# A nanobody against a Phaeodactylibacter xiamenensis nucleotidyltransferase

Target nucleotidyltransferase: MQLKQQHIDIIQRYFSQQPVKRAYLFGSYAKAEADANSDVDILVDLEYKEGIGLLFIEMQLALEDLLKKKVDLVSTKALSKHIAPLIEKDKRLIYEK

Starting nanobody, numbered sequentially: QVQLVESGGGLVQAGGSLRLSCAASGISEIILAMAWYRQDPGKQRALVARITYSGYPFYDDSVKGRFTISRDNAKNTVHLQMNSLKPEDTAVYYCNAIPFRNRPHYWGQGTQVTVSS

All structures and binding effects here were computed, and none was measured.

## CDR2 and the target's Asp65

The first variant carried valine in place of the binder's Phe58, which had rested against the target's Asp65 and Leu66. Placed in the starting design, it shifted predicted binding favorably. Valine kept both contacts, and the binder's Leu47 and Arg50 gained packing against Asp65, perhaps because the smaller side chain left them room. This became the parent sequence.

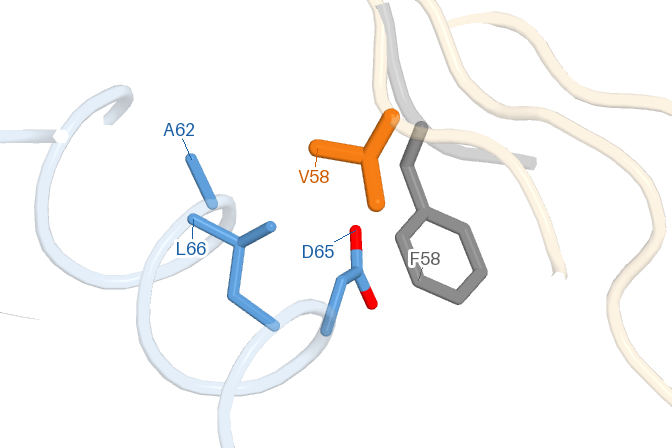
Valine (orange) in place of Phe58 (gray), with the target's Ala62, Asp65 and Leu66 (blue). Each close-up shows one of several predicted models, with close polar atoms joined by dashes; the description keeps to bonds found in a majority of the models.

Next came glycine in place of Leu32, phenylalanine in place of Arg50 and lysine in place of Arg103. In CDR1, Leu32 had touched the target's Ile57, Glu58 and Leu61. Arg50 had touched Leu61 and formed a salt bridge with Asp65, while Arg103, in CDR3, had met Ile57. According to the model, binding decreased sharply. No reliable pose emerged, and lost packing or the lost charge pair could each have been responsible.

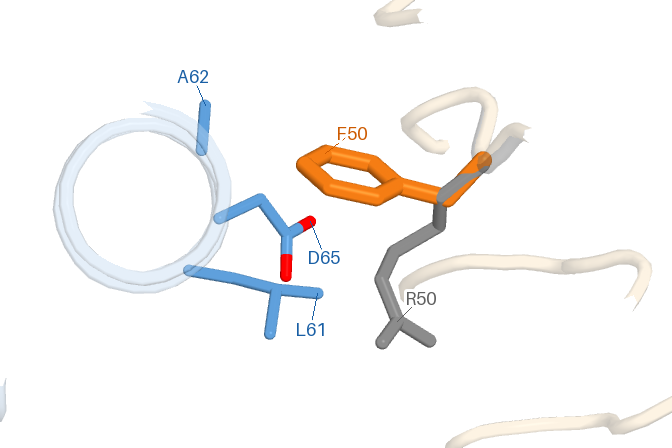
Phenylalanine in place of Arg50, overlaid on the parent's pose near target Leu61, Ala62 and Asp65.

Leucine in place of Val58 was paired with threonine in place of Arg103, altering contacts with the target's Asp65, Leu66 and Ile57. Predicted binding suffered badly, and the nanobody's placement became uncertain. Size alone was a poor explanation at position 58, which had accommodated the larger phenylalanine.

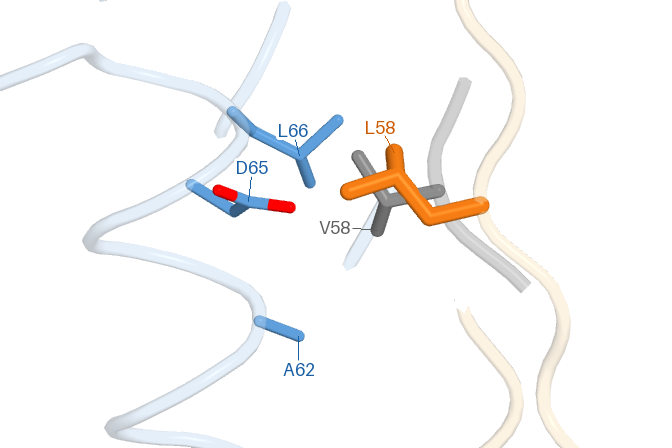
Leucine in place of Val58, near target Ala62, Asp65 and Leu66.

Lysine in place of Arg50, the partner of the target's Asp65, accompanied arginine in place of Tyr56, which had lain against the target's Tyr14 and Ala62. This variant was expected to bind far less tightly than the parent sequence, and it had no dependable pose. Lysine's retained charge may not have reproduced arginine's geometry, or a charge at 56 may have been unwelcome.

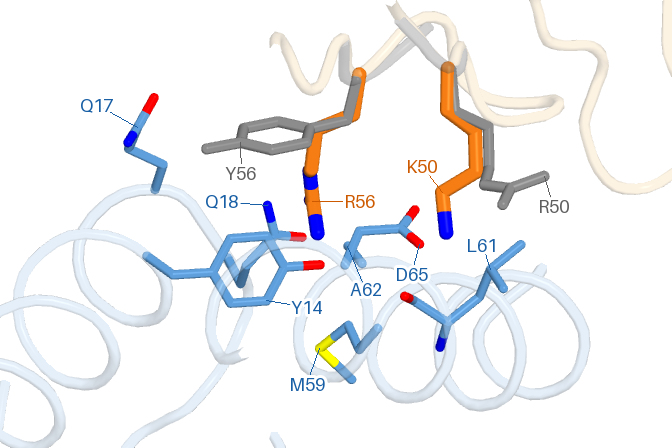
Lysine in place of Arg50 and arginine in place of Tyr56, overlaid on the parent's pose near target Tyr14, Ala62 and Asp65.

## The loops facing the target's Leu54, Ile57 and Glu58

Another variant combined tyrosine in place of Leu32, asparagine in place of Arg50 and valine in place of Phe100. Leu32 and Phe100 had together covered the target's Leu54, Ile57, Glu58 and Leu61, and Arg50 had held Asp65. In the parent sequence, these mutations shifted computed binding very unfavorably. No settled complex appeared, possibly because they reshaped the hydrophobic surface while removing the salt bridge.

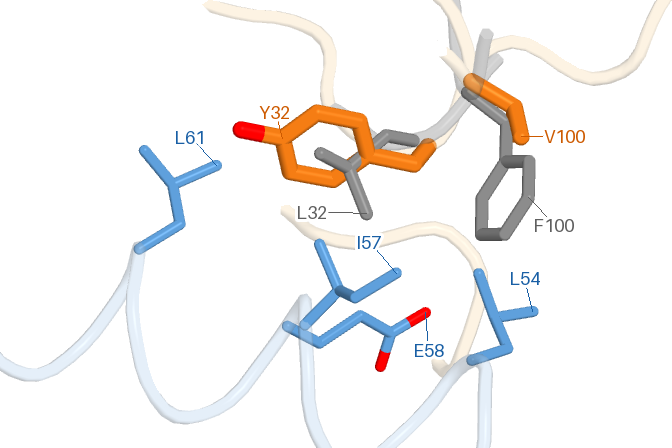
Tyrosine in place of Leu32 and valine in place of Phe100, overlaid on the parent's pose near target Leu54, Ile57 and Leu61.

Leucine in place of Tyr56 and aspartate in place of Phe100 removed two rings, one from the target's Tyr14 and Ala62, the other from its Leu54 and Ile57. The model indicated a large decrease in binding and gave no trustworthy pose. Burying a carboxylate against aliphatic residues would be costly, although leucine could also have contributed.

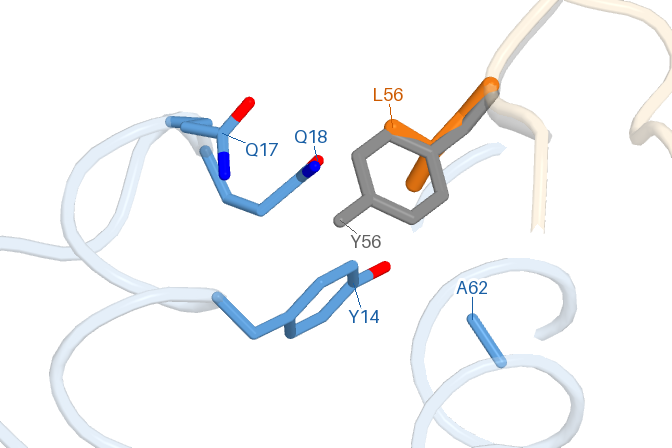
Leucine in place of Tyr56, overlaid on the parent's pose near target Tyr14 and Ala62.

Isoleucine in place of Thr52 and leucine in place of Ser54 changed two CDR2 residues hydrogen-bonded to the target's Glu58. Predicted binding suffered heavily, with no clear docking. Removing both hydroxyls may have left that carboxylate short of partners.

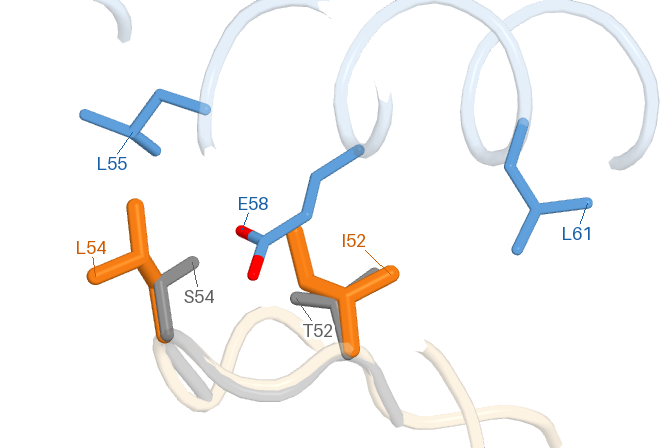
Isoleucine in place of Thr52 and leucine in place of Ser54, overlaid on the parent's pose near target Glu58.

Tyrosine in place of Arg50, the residue paired with the target's Asp65, came with methionine in place of Tyr53, which had touched the target's Leu54 and bonded to Glu58 through its backbone. The variant was expected to bind much less tightly, and its pose was unresolved. Methionine could in principle keep a backbone bond, so the missing charge or altered packing seemed likelier causes.

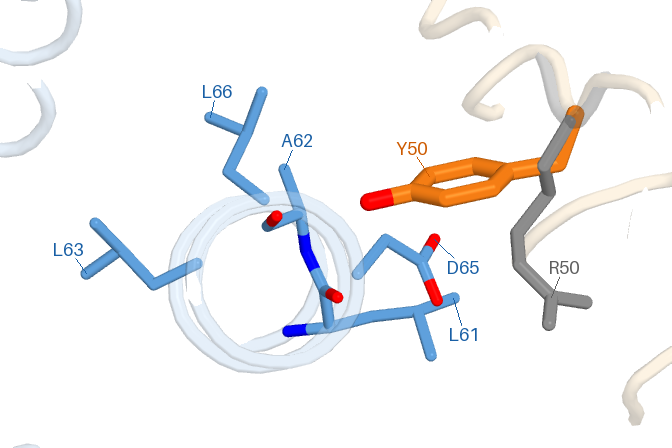
Tyrosine in place of Arg50, overlaid on the parent's pose near target Leu61 and Asp65.

Lysine in place of Leu32 was tested alone, at the position touching the target's Ile57, Glu58 and Leu61. It shifted the parent's predicted binding very unfavorably and left no credible pose. Despite the nearby glutamate, the site apparently needed hydrophobic packing more than a positive charge.

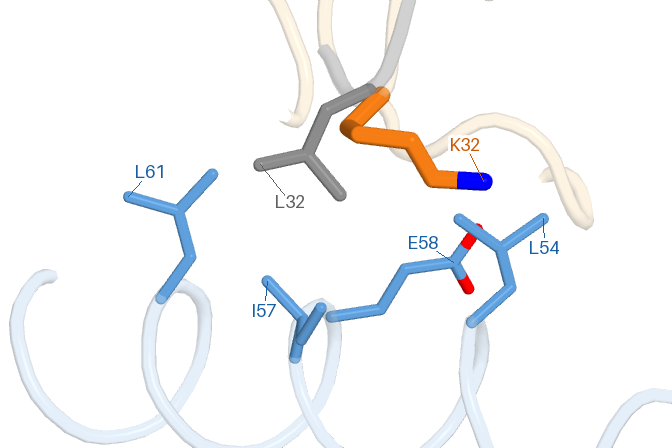
Lysine in place of Leu32, overlaid on the parent's pose near target Ile57, Glu58 and Leu61.

Leucine in place of Ile30, asparagine in place of Ser54 and threonine in place of Tyr56 followed. The old residues had met, respectively, the target's Leu54, its Glu58, and its Tyr14 and Ala62. According to the model, binding fell steeply, and the nanobody could not be placed with certainty. Threonine's short reach or asparagine's different bonding geometry might have been the cause.

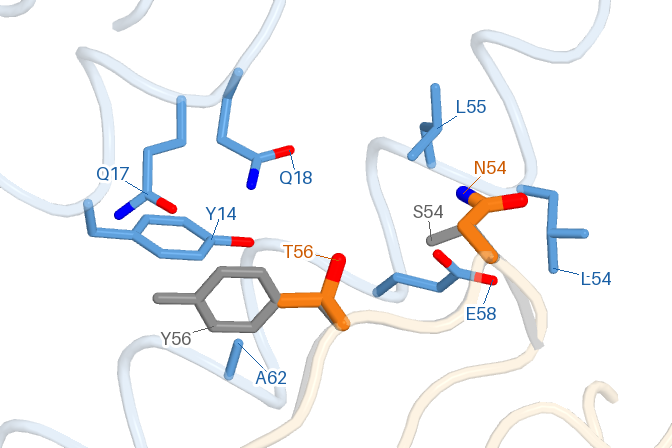
Asparagine in place of Ser54 and threonine in place of Tyr56, overlaid on the parent's pose near target Tyr14, Glu58 and Ala62.

## Around the target's Ala62

The next variant had phenylalanine in place of both Thr52 and Tyr56, with glycine in place of Asn102. Thr52 had hydrogen-bonded to the target's Glu58, Tyr56 had touched Tyr14 and Ala62, and Asn102 had no lasting contact. Predicted binding improved. Phe52 gave up the hydrogen bond but spanned Glu58, Leu61 and Ala62, while Phe56 added Leu66 and Gly102 stayed clear. The binder's Leu32 and Arg50 lost Leu61, and Tyr53 lost its backbone bond. Broader nonpolar coverage plausibly outweighed these losses, though no single mutation could be credited. This became the parent sequence.

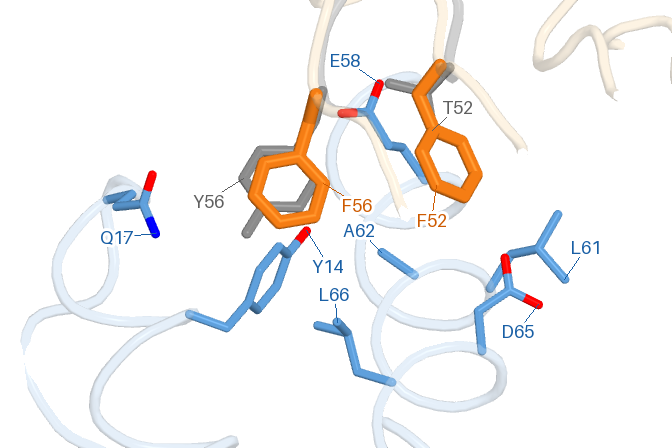
Phenylalanine in place of Thr52 and Tyr56, near target Tyr14, Glu58, Leu61, Ala62 and Leu66.

Tryptophan in place of both Phe52 and Phe56, the rings flanking the target's Ala62, was combined with serine in place of Phe100, which had covered the target's Leu54 and Ile57. This variant was expected to bind far less tightly than its parent. No convincing complex formed, perhaps because the indoles crowded each other or serine left the hydrophobic patch bare.

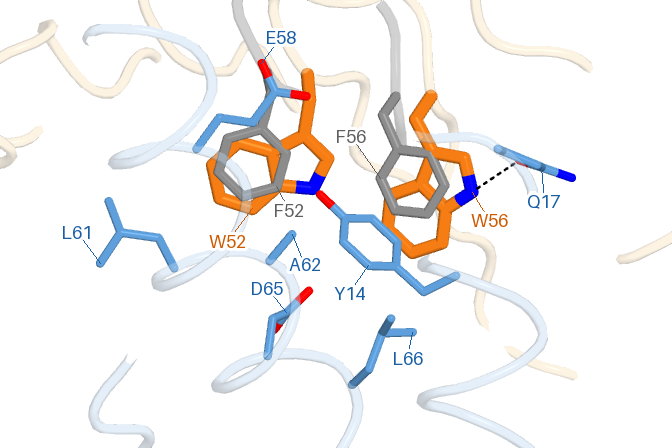
Tryptophan in place of Phe52 and Phe56, near target Tyr14, Leu61 and Ala62.

Leucine in place of Phe52 changed only the residue spanning the target's Glu58, Leu61 and Ala62. In the parent sequence, it shifted computed binding very unfavorably, and the pose became doubtful. Hydrophobicity was evidently not enough: branched leucine probably offered neither the flat ring's coverage nor the original threonine's hydrogen bond.

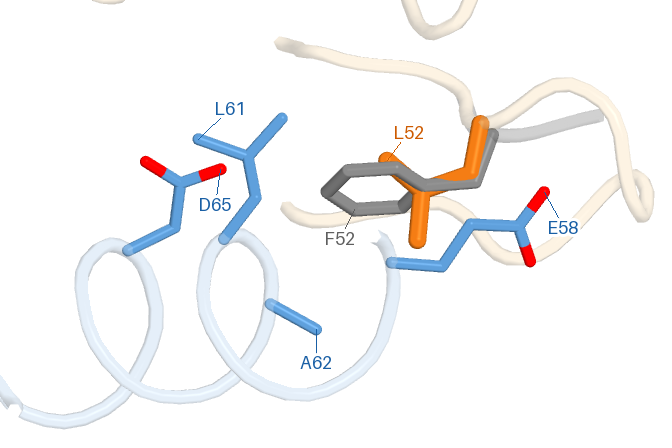
Leucine in place of Phe52, near target Glu58, Leu61 and Ala62.

## CDR3 and the neighboring loops

Leucine in place of Arg103 altered a residue with no persistent target contact in this parent. According to the model, binding was essentially unaffected. Leucine made no steady contact either, suggesting that the position mattered little here, and the mutation was not kept.

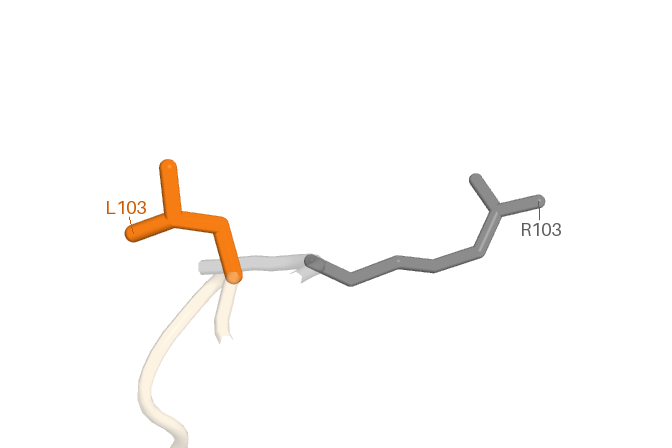
Leucine in place of Arg103, with no target residue close enough to be drawn.

Histidine in place of Ile30, asparagine in place of Arg50 and aspartate in place of Ser54 changed the partners of the target's Leu54, Asp65 and Glu58, respectively. Predicted binding suffered. The nanobody docked differently: His30 had no stable contact, Asn50 met the target's Ile10, and Asp54 formed a salt bridge with Arg13 and a hydrogen bond with Gln17. Repulsion from Glu58 and release of Asp65 may have driven the move.

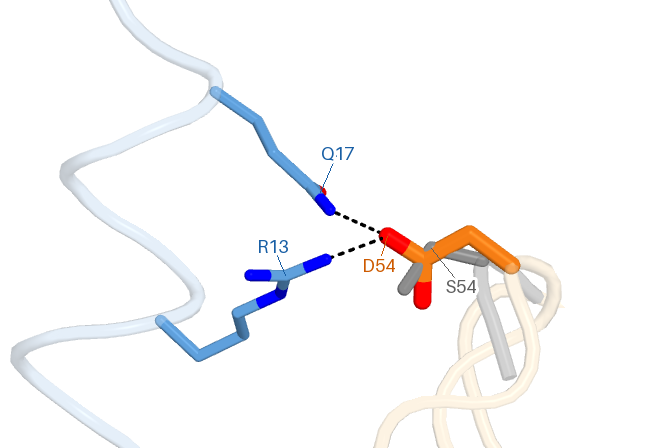
Aspartate in place of Ser54 near target Arg13 and Gln17, with the old binder overlaid on the new pose.

Leucine in place of Phe56 was then tested alone, where the ring had touched the target's Tyr14, Ala62 and Leu66. The variant was expected to bind much less tightly, and no reliable pose remained. Since tyrosine and phenylalanine had both been accommodated, a six-membered aromatic ring probably suited the surface beside Tyr14.

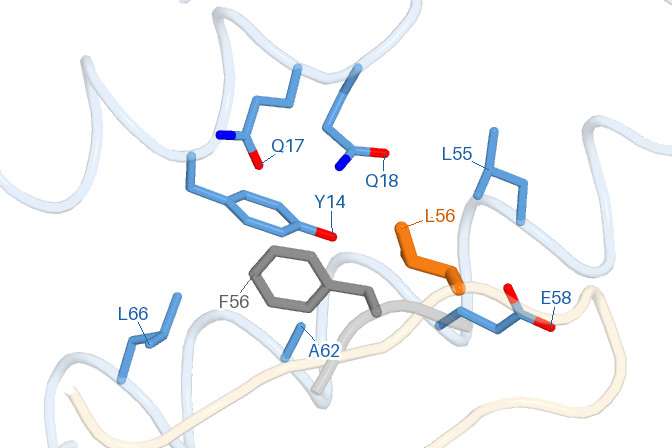
Leucine in place of Phe56, near target Tyr14, Ala62 and Leu66.

Leucine in place of Phe52 returned, now with tyrosine in place of Phe56. Both old rings had touched the target's Ala62, with Phe56 also reaching Tyr14 and Leu66. The pair shifted the parent's predicted binding very unfavorably, although a pose was retained. Leu52 missed Ala62, Tyr56 missed Leu66, and the binder's Ile30 lost the target's Leu54. Leu32 and Arg50 regained Leu61, which apparently did not offset the thinner packing.

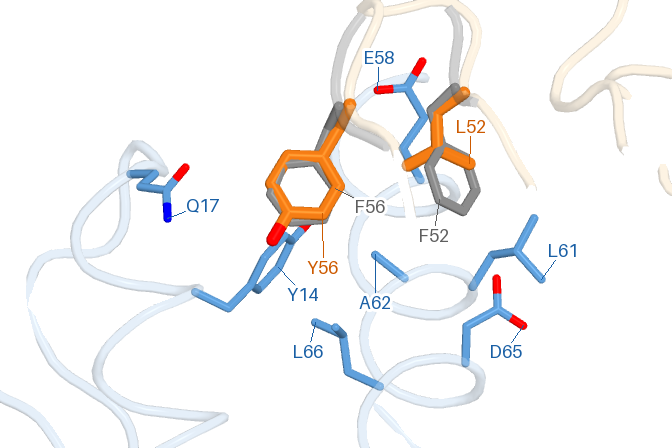
Leucine in place of Phe52 and tyrosine in place of Phe56, near target Tyr14, Leu61, Ala62 and Leu66.

Alanine in place of Pro99, which had no steady contact, was paired with tyrosine in place of Phe100, which had lain on the target's Leu54 and Ile57. According to the model, binding increased. Tyr100 kept both contacts and Ala99 made none, while the binder's Arg103 regained Ile57 and Phe56 lost Leu66. These small changes did not clearly explain the gain, though replacing proline may have let CDR3 settle differently. Both mutations were kept.

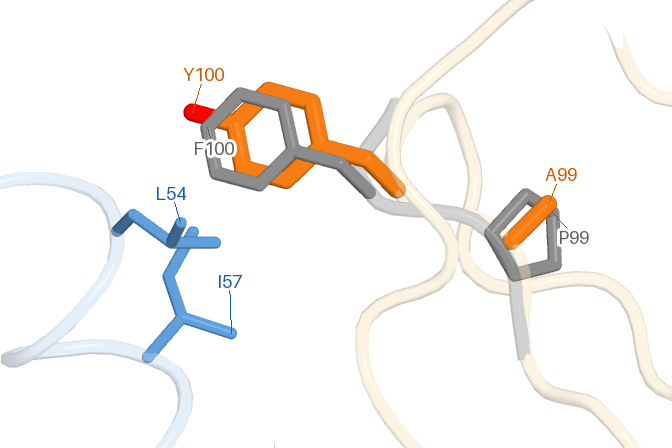
Alanine in place of Pro99 and tyrosine in place of Phe100, near target Leu54 and Ile57.

## The interface as a whole

That variant was the best overall, carrying Phe52, Phe56, Val58, Ala99, Tyr100 and Gly102. Its modelled interface was confident, and its predicted binding was far better than the starting design's.

Final nanobody: QVQLVESGGGLVQAGGSLRLSCAASGISEIILAMAWYRQDPGKQRALVARIFYSGFPVYDDSVKGRFTISRDNAKNTVHLQMNSLKPEDTAVYYCNAIAYRGRPHYWGQGTQVTVSS

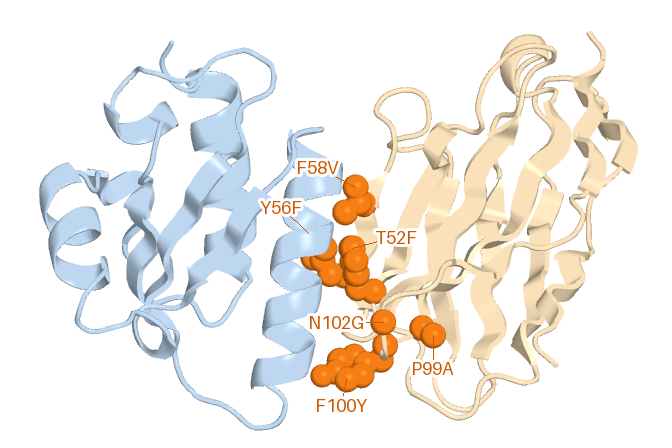
The final complex, with the target pale blue, the binder pale orange and side chains differing from the start as orange spheres.

The predictions favored hydrophobic coverage of the target's helical face. The binder's Ile30, Leu32, Tyr53 and a ring at 100 covered the target's Leu54, Ile57 and Leu61. Phenylalanines at 52 and 56 enclosed Ala62 and reached Leu61 and Tyr14, while compact Val58 sat beside Asp65 and Leu66. Two acidic target residues supplied polar anchors: Glu58 for the binder's Ser54, and Asp65 for Arg50.

The clearest things to avoid were lysine at binder position 32 and leucine at 52 or 56, each strongly disfavored alone. Replacing Arg50 or Ser54, removing the ring at 100, or introducing tryptophans at 52 and 56 also scored poorly, but these were tested only alongside other mutations, so the case against each was weaker.